Interviewer: The surface this nanobody covers is mostly helical, with a strand and loops alongside, and belongs to a DUF3783 domain-containing protein from Coriobacteriales.

The target sequence is: MPCAVLWGLPSDGEKGASVRAILHDMGVVTRTVTPEHLGDTAGACARLAGFRPAPMPYTGPSPECEEFVLLCGLSDAQVDEYLEKSREAGCVVPHKALLTKINRTWPLNLLMKAVVEEHERLN

The starting nanobody, our first template, is: QVQLQESGGGLVQPGGSLRLSCAASGSILSIPAMGWYRQAPGKQREQVATIIMKNFPNYADSVKGRFTISRDNAKNTVYLQMNSLKPEDTAVYYCNAALGFSILGSDQSWGQGTQVTVSS

Computed backbone of the complex, before any changes:
Amino acid sequence: MPCAVLWGLPSDGEKGASVRAILHDMGVVTRTVTPEHLGDTAGACARLAGFRPAPMPYTGPSPECEEFVLLCGLSDAQVDEYLEKSREAGCVVPHKALLTKINRTWPLNLLMKAVVEEHERLN
Amino acid sequence: QVQLQESGGGLVQPGGSLRLSCAASGSILSIPAMGWYRQAPGKQREQVATIIMKNFPNYADSVKGRFTISRDNAKNTVYLQMNSLKPEDTAVYYCNAALGFSILGSDQSWGQGTQVTVSS
Repeated sequence: MPCAVLWGLPSDGEKGASVRAILHDMGVVTRTVTPEHLGDTAGACARLAGFRPAPMPYTGPSPECEEFVLLCGLSDAQVDEYLEKSREAGCVVPHKALLTKINRTWPLNLLMKAVVEEHERLN
Repeated sequence: QVQLQESGGGLVQPGGSLRLSCAASGSILSIPAMGWYRQAPGKQREQVATIIMKNFPNYADSVKGRFTISRDNAKNTVYLQMNSLKPEDTAVYYCNAALGFSILGSDQSWGQGTQVTVSS
């Protein structure tokens, strides 16, 4: 089932609502991450079978990125559609990733850090 | 892009130890994540141990306390120290270097693998 894991995009904010509207119209379920779950694996945040939340709440530093989108189980065409629609609607989230067999076991906060560092390296 | 060569596999009795090495063809200083995965016959490849963002080891539950991953930047090598080996650890072990994680696409390299067999 395709889903999107969202950080820093509150549903009652204009940008967070716009991102959710695009994803919901595409049949993509959205899941909001709260600070205590930043130590859960990316797979657990996406609710993949066999992945469980961390036993203890996250107490580490706040992520460097203010906003983050993790796309899970979308086809290549769906990813392209999300990117185009977010651009057209003016709600582009700069830090974003796809869930993969490599990163699904990573604590979400570390995946975010890796994406921030990758983004800085490429820009 | 980076080429990876595993070594150190072999046949060992239960309770024994092995140390796997993964030598990279170039500097690993800029590689944010390197790790070990394994695949037993008829099973999917699974994560064993990864050093994430250079400093954060991450282990599969089944190997915690028995396996230790380490990274030697001067030698461009990642190690997996495997202690208290069990028959269920029998698999081909693969080294992975992950350089890209964003939506722009996965950028990663795999080694060809080294066989570990734990048998009495």

Numbering is sequential along each chain, with no antibody scheme. How do they meet?

Designer: The binder's CDR1 and CDR2 gather around target Trp106, CDR2 and CDR3 lie against the helix running through target Ala114 and Glu118, and the framework covers target Ile102. All structures and outcomes here come from computer predictions, with nothing measured.

Interviewer: Does N96T+L99F+G100Y+L104I leave predicted binding unchanged?

Designer: No, it drops sharply. In the template's CDR3, Leu99 makes a backbone hydrogen bond to target Arg121, while the other edited residues only graze the target. The mutant has no reliable pose. Tyrosine replacing a flexible glycine may crowd the loop, but no edit is isolated.

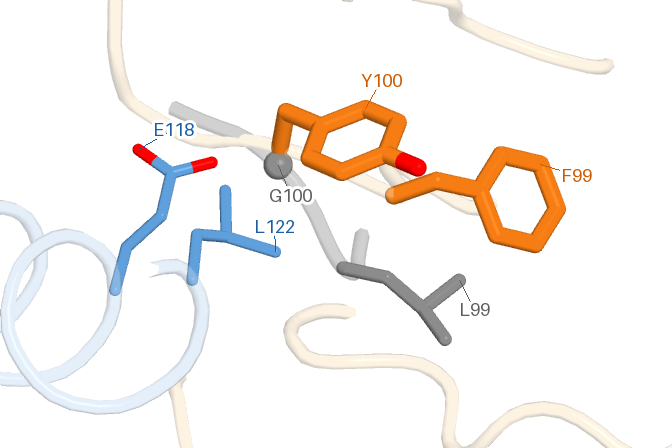
G100Y and L99F near target Glu118 and Leu122, with old side chains gray, new ones orange and target residues blue. Dashes in these pictures mark polar contacts in a single prediction; the text follows the consensus of the predictions, so the two can differ.

Interviewer: Is the binder predicted to be worse than the template after M53L?

Designer: No, it binds far better in the model and becomes the template. In CDR2, methionine lies against target Lys113, Ala114 and Glu117; leucine keeps the first two. Its shorter, less flexible side chain may sit more neatly on the helix, though contacts alone don't explain so large a gain.

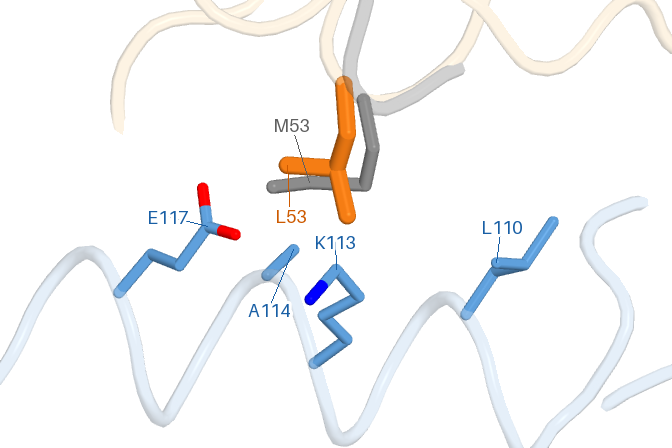
M53L beside target Leu110, Lys113, Ala114 and Glu117.

Interviewer: Is T50I bad news for predicted binding?

Designer: Yes, very, so threonine stays. This CDR2 residue goes from brushing target Trp106 to packing against it. The larger group may disturb how its neighbours fit around the ring; more contact need not mean a better fit.

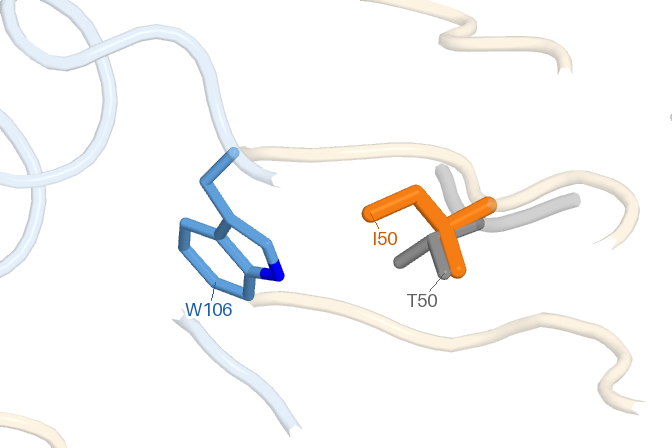
T50I beside target Trp106.

Interviewer: Does A98V leave the binding prediction where it is?

Designer: No, it goes down, and the template stands. In CDR3, alanine grazes target Ile102, and valine grazes Trp106 too. Binder Thr50 settles against that tryptophan, but binder Leu99 loses its bond to target Arg121, suggesting an unhelpful shift in this version of the loop.

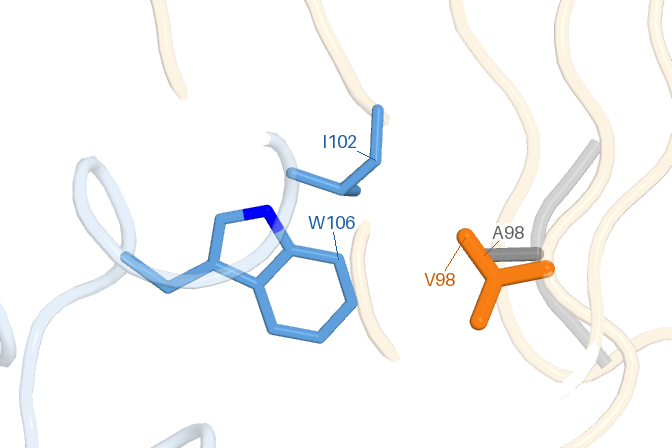
A98V with target Ile102 and Trp106.

Interviewer: Should we expect a weaker binder after P32L?

Designer: No, the prediction is about the same, so we keep the template. In CDR1, proline has no lasting contact, while leucine skims the target helix from Ala114 to Arg121. Binder Ser30 and Tyr37 gain hydrogen bonds, but binder Ile103 loses its backbone bond to target Lys96. Gains and losses may cancel.

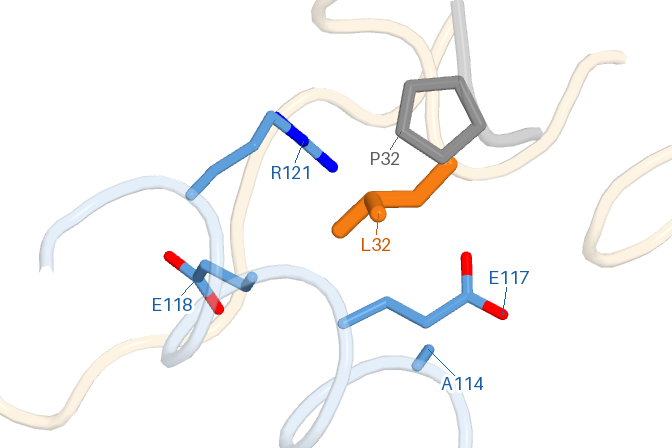
P32L facing target Ala114, Glu117, Glu118 and Arg121.

Interviewer: Does I52V+A98T+S102N+I103P spell trouble for modelled binding?

Designer: Yes, serious trouble, and it is dropped. Binder Thr98 packs against target Trp106, but binder Val52 lets go of target Leu110, and binder Asn102 loses serine's hydrogen bonds to target Glu118. Binder Ile103 fills a hydrophobic patch and bonds to the backbone of target Lys96; proline, lacking an amide hydrogen, retains only target Leu98. Any of these losses could matter.

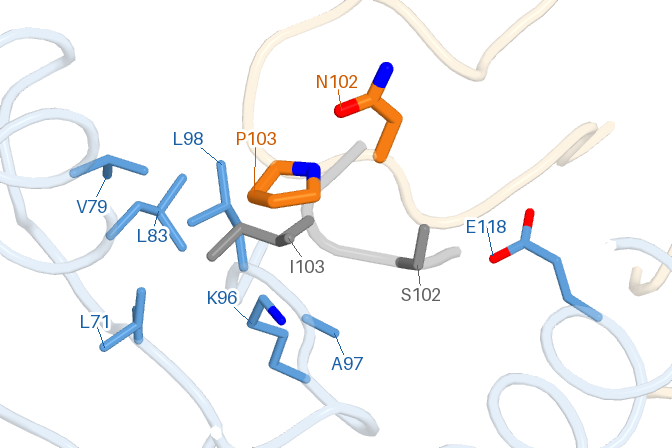
I103P and S102N with target Val79, Lys96, Leu98, Glu118 and their neighbours.

Interviewer: Is computed binding unchanged by P32L+F56Y+A98V+F101L?

Designer: No, it rises, making this the template. Binder Leu32 now rests on target Glu118, Tyr56 in CDR2 adds target Lys113 to Leu110, and Val98 packs against target Trp106. In CDR3, Leu101 keeps phenylalanine's contacts and adds target Leu111 and Val115, perhaps nestling deeper. Target Arg121 bonds to CDR1's backbone instead of CDR3's. Alone, P32L is neutral and A98V unfavorable, so the gain presumably comes from the other edits or the combination.

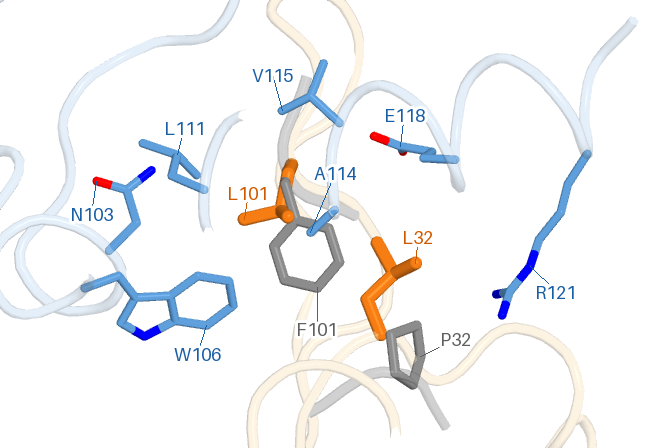
F101L and P32L with target Trp106, Leu111, Ala114, Val115, Glu118 and their neighbours.

Interviewer: Does L53Y+V98M+I103W+Q108F make a poorer binder than the template in the model?

Designer: Yes, far poorer, with no trustworthy pose, so it is set aside. Each edit enlarges an interface residue: Leu53 on the target helix, Val98 on target Trp106, Ile103 in the hydrophobic patch and Gln108 on target Ile102. Crowding is plausible, but I can't say where.

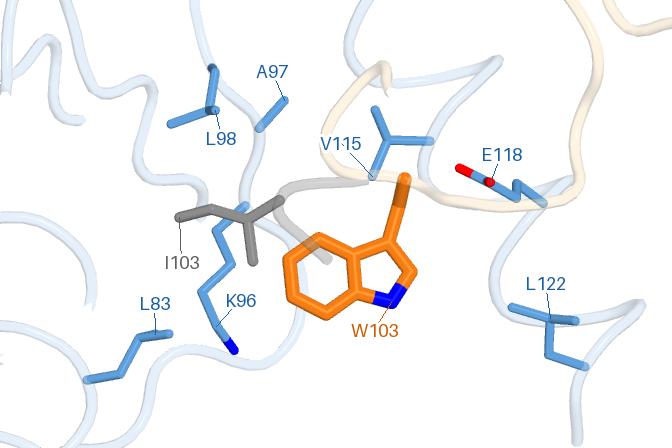
I103W laid onto the template's pose, near target Leu83, Lys96, Ala97 and Leu98.

Interviewer: Is L29Y+L32G+I52F+N58G bad news for the prediction?

Designer: Yes, very bad, and the template stays. No dependable pose emerges. The glycines remove side chains that pack against target Glu118 and bond to the backbone of target Thr105. Aromatic rings replace binder Ile52, against target Trp106, and binder Leu29, near target Arg121. Lost contacts and added bulk could both contribute.

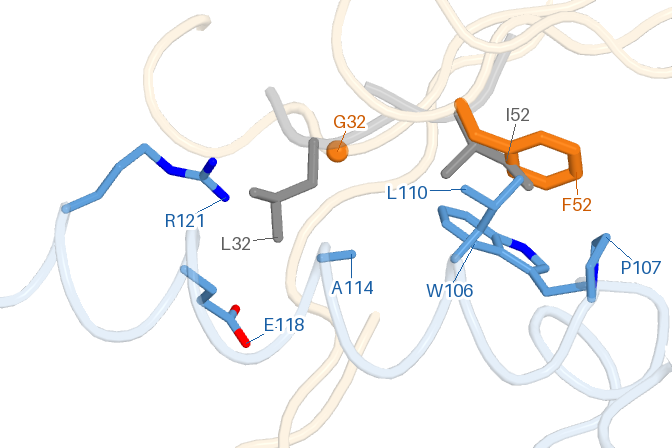
I52F and L32G near target Trp106, Leu110, Glu118 and Arg121.

Interviewer: Does G100S+I103V+S106P leave expected binding as it is?

Designer: No, it improves, and these CDR3 edits join the template. Ser100 offers a hydrogen bond to target Glu118 that glycine lacks, while binder Ser102 loses its backbone bond there. Val103 gives up target Leu71 and the backbone bond to Lys96, but stays in the patch and adds target Ala97. Pro106 packs against target Leu98 and Thr100, where serine makes only slight contact, and may stiffen the loop. Binder Leu104 also reaches target Leu83. Credit belongs to the set.

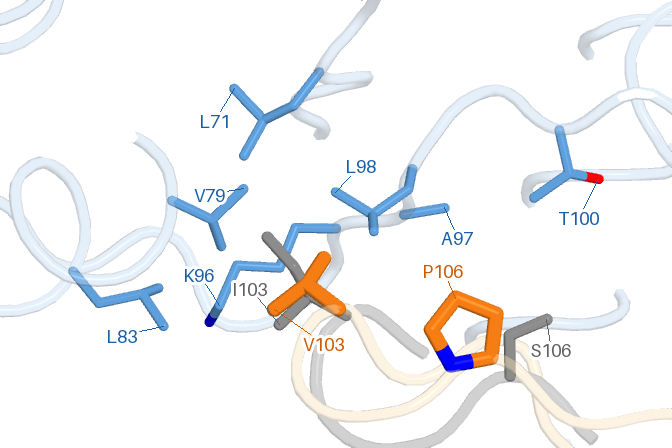
I103V and S106P with target Val79, Leu83, Ala97, Leu98, Thr100 and their neighbours.

Interviewer: Is the binder modelled as worse after S30F+S102K+V103I?

Designer: No, about the same, so the template holds. Binder Phe30 leans on target Arg121, Lys102 bonds through its backbone to target Glu118 and touches Leu122, and Ile103 regains target Leu71. Binder Leu29 loses its bond to target Arg121, perhaps offsetting those gains.

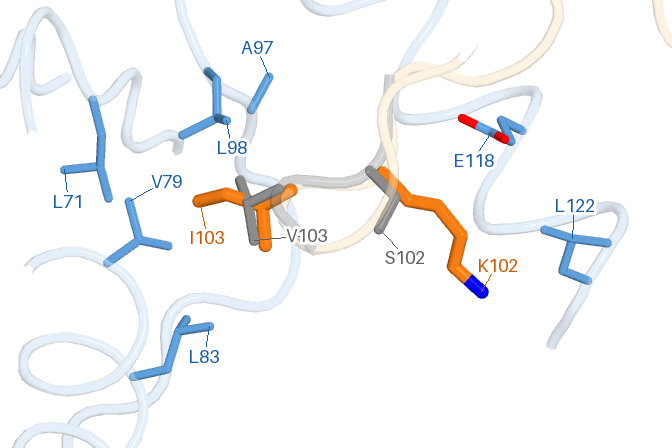
V103I and S102K with target Leu71, Val79, Leu98, Glu118, Leu122 and their neighbours.

Interviewer: Does N96R+L101F+P106R bode ill for predicted binding?

Designer: Yes, it falls steeply, without a credible pose, and nothing carries forward. Phenylalanine at binder position 101 works in earlier templates, so I suspect the arginines, though neither is isolated. They bring long, charged chains where binder Asn96 grazes target Ile102 and binder Pro106 covers target Leu98.

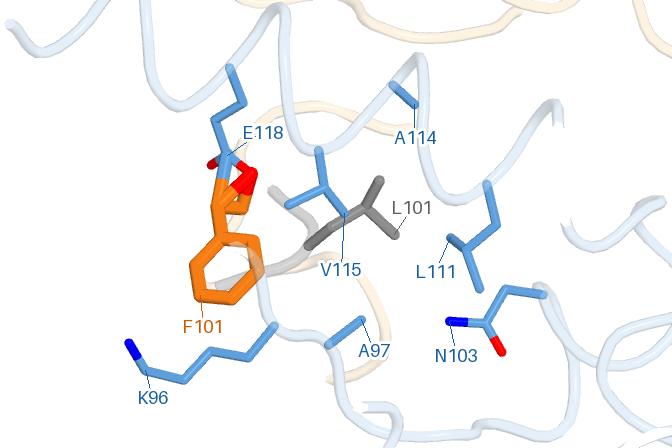
L101F among target Leu111, Ala114, Val115, Glu118 and their neighbours.

Interviewer: Is modelled binding the same after L53D+N96W+V98W?

Designer: No, it is far lower, the pose is uncertain, and we keep the template. Aspartate puts a negative charge where binder Leu53, in this template, touches target Glu117 and Ala114. The tryptophans replace small residues facing target Ile102 and Trp106. Repulsion, crowding or both may be responsible.

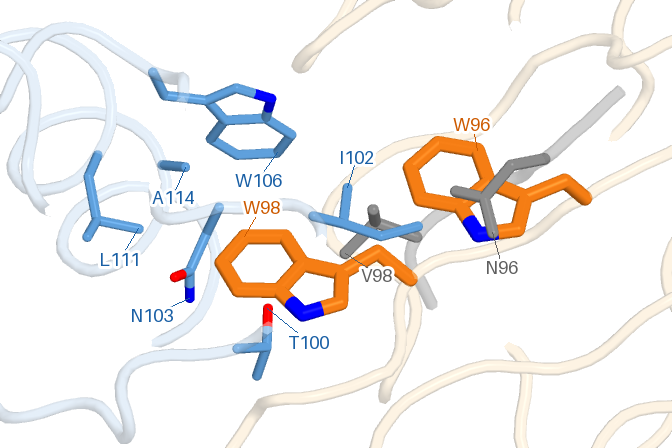
V98W and N96W near target Ile102, Trp106 and their neighbours.

Interviewer: Does L29I give a weaker binder than the template in the prediction?

Designer: No, they are roughly level, and leucine stays. This CDR1 position bonds to target Arg121 through its backbone with either residue, which probably explains why the swap matters little.

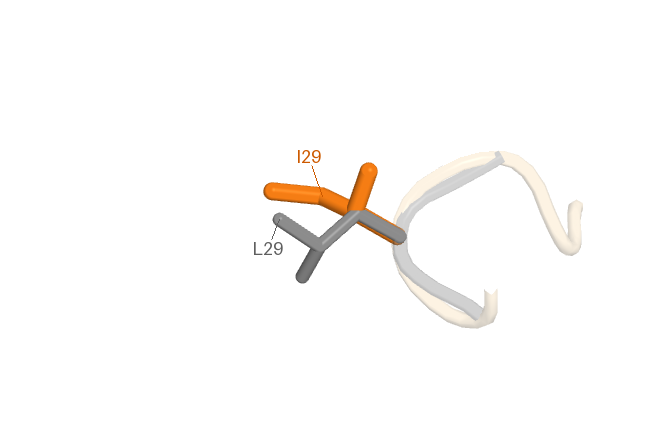
L29I, with no target residue near enough to be drawn.

Interviewer: Is I31D+T50Y+S102Y+Q108L bad news for computed binding?

Designer: Yes, it is much worse and is rejected. Binder Asp31 forms a salt bridge with target Arg121, while binder Leu29 loses its bond there. Tyr102 gains a backbone bond to target Glu118, Leu108 keeps glutamine's contact with target Ile102, and Tyr50 packs against target Ile102 and Trp106. These contacts don't explain the fall, but T50I suggests bulk at binder position 50 contributes.

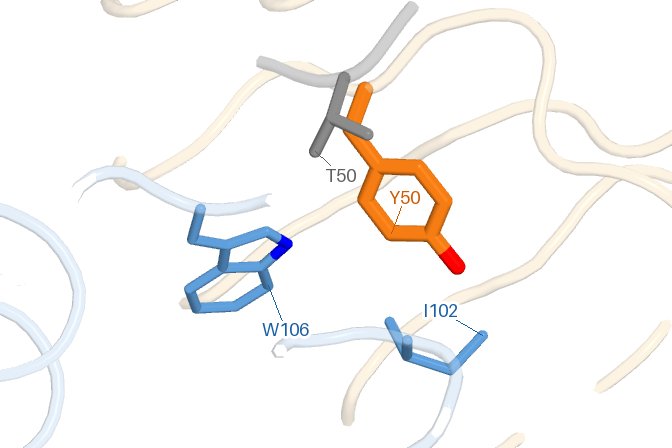
T50Y against target Ile102 and Trp106.

Interviewer: Which design comes out best overall?

Designer: The one carrying P32L+M53L+F56Y+A98V+G100S+F101L+I103V+S106P, predicted to bind far better than the start, with a confidently modelled interface.

Its sequence is: QVQLQESGGGLVQPGGSLRLSCAASGSILSILAMGWYRQAPGKQREQVATIILKNYPNYADSVKGRFTISRDNAKNTVYLQMNSLKPEDTAVYYCNAVLSLSVLGPDQSWGQGTQVTVSS

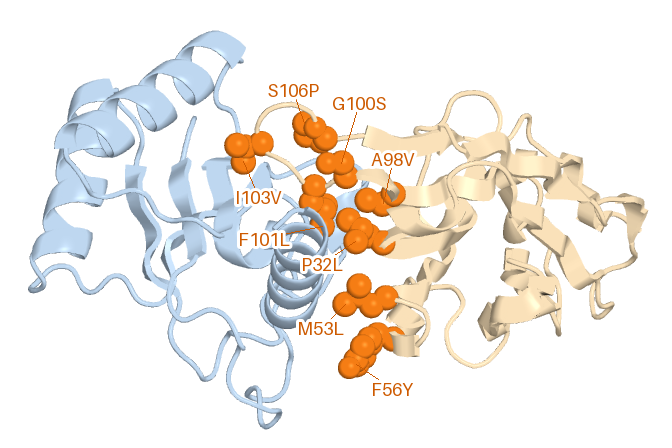
The final complex, with the target pale blue, the binder pale orange and side chains that differ from the start as orange spheres.

Interviewer: What does this target want from a binder?

Designer: The predictions favor modest hydrophobic side chains around target Trp106: binder Ala33, Ile52, Leu101 and, in the right company, Val98. Along the helix they favor binder Leu53, the clearest single gain, in a design that also has Leu32 and Tyr56. The patch around target Val79 and Leu98 suits valine or isoleucine at binder position 103, with Pro106 nearby. Binder Tyr37, Gln108 and Trp110 cover target Ile102, while binder Asn58, Ser100 and the Leu29 backbone bond to target Thr105, Glu118 and Arg121 respectively.

They disfavor enlarging binder Thr50. Less certainly, since these edits come in groups, they disfavor bulky residues at binder positions 96 and 98, proline or tryptophan at 103, and charges at 53 or 106.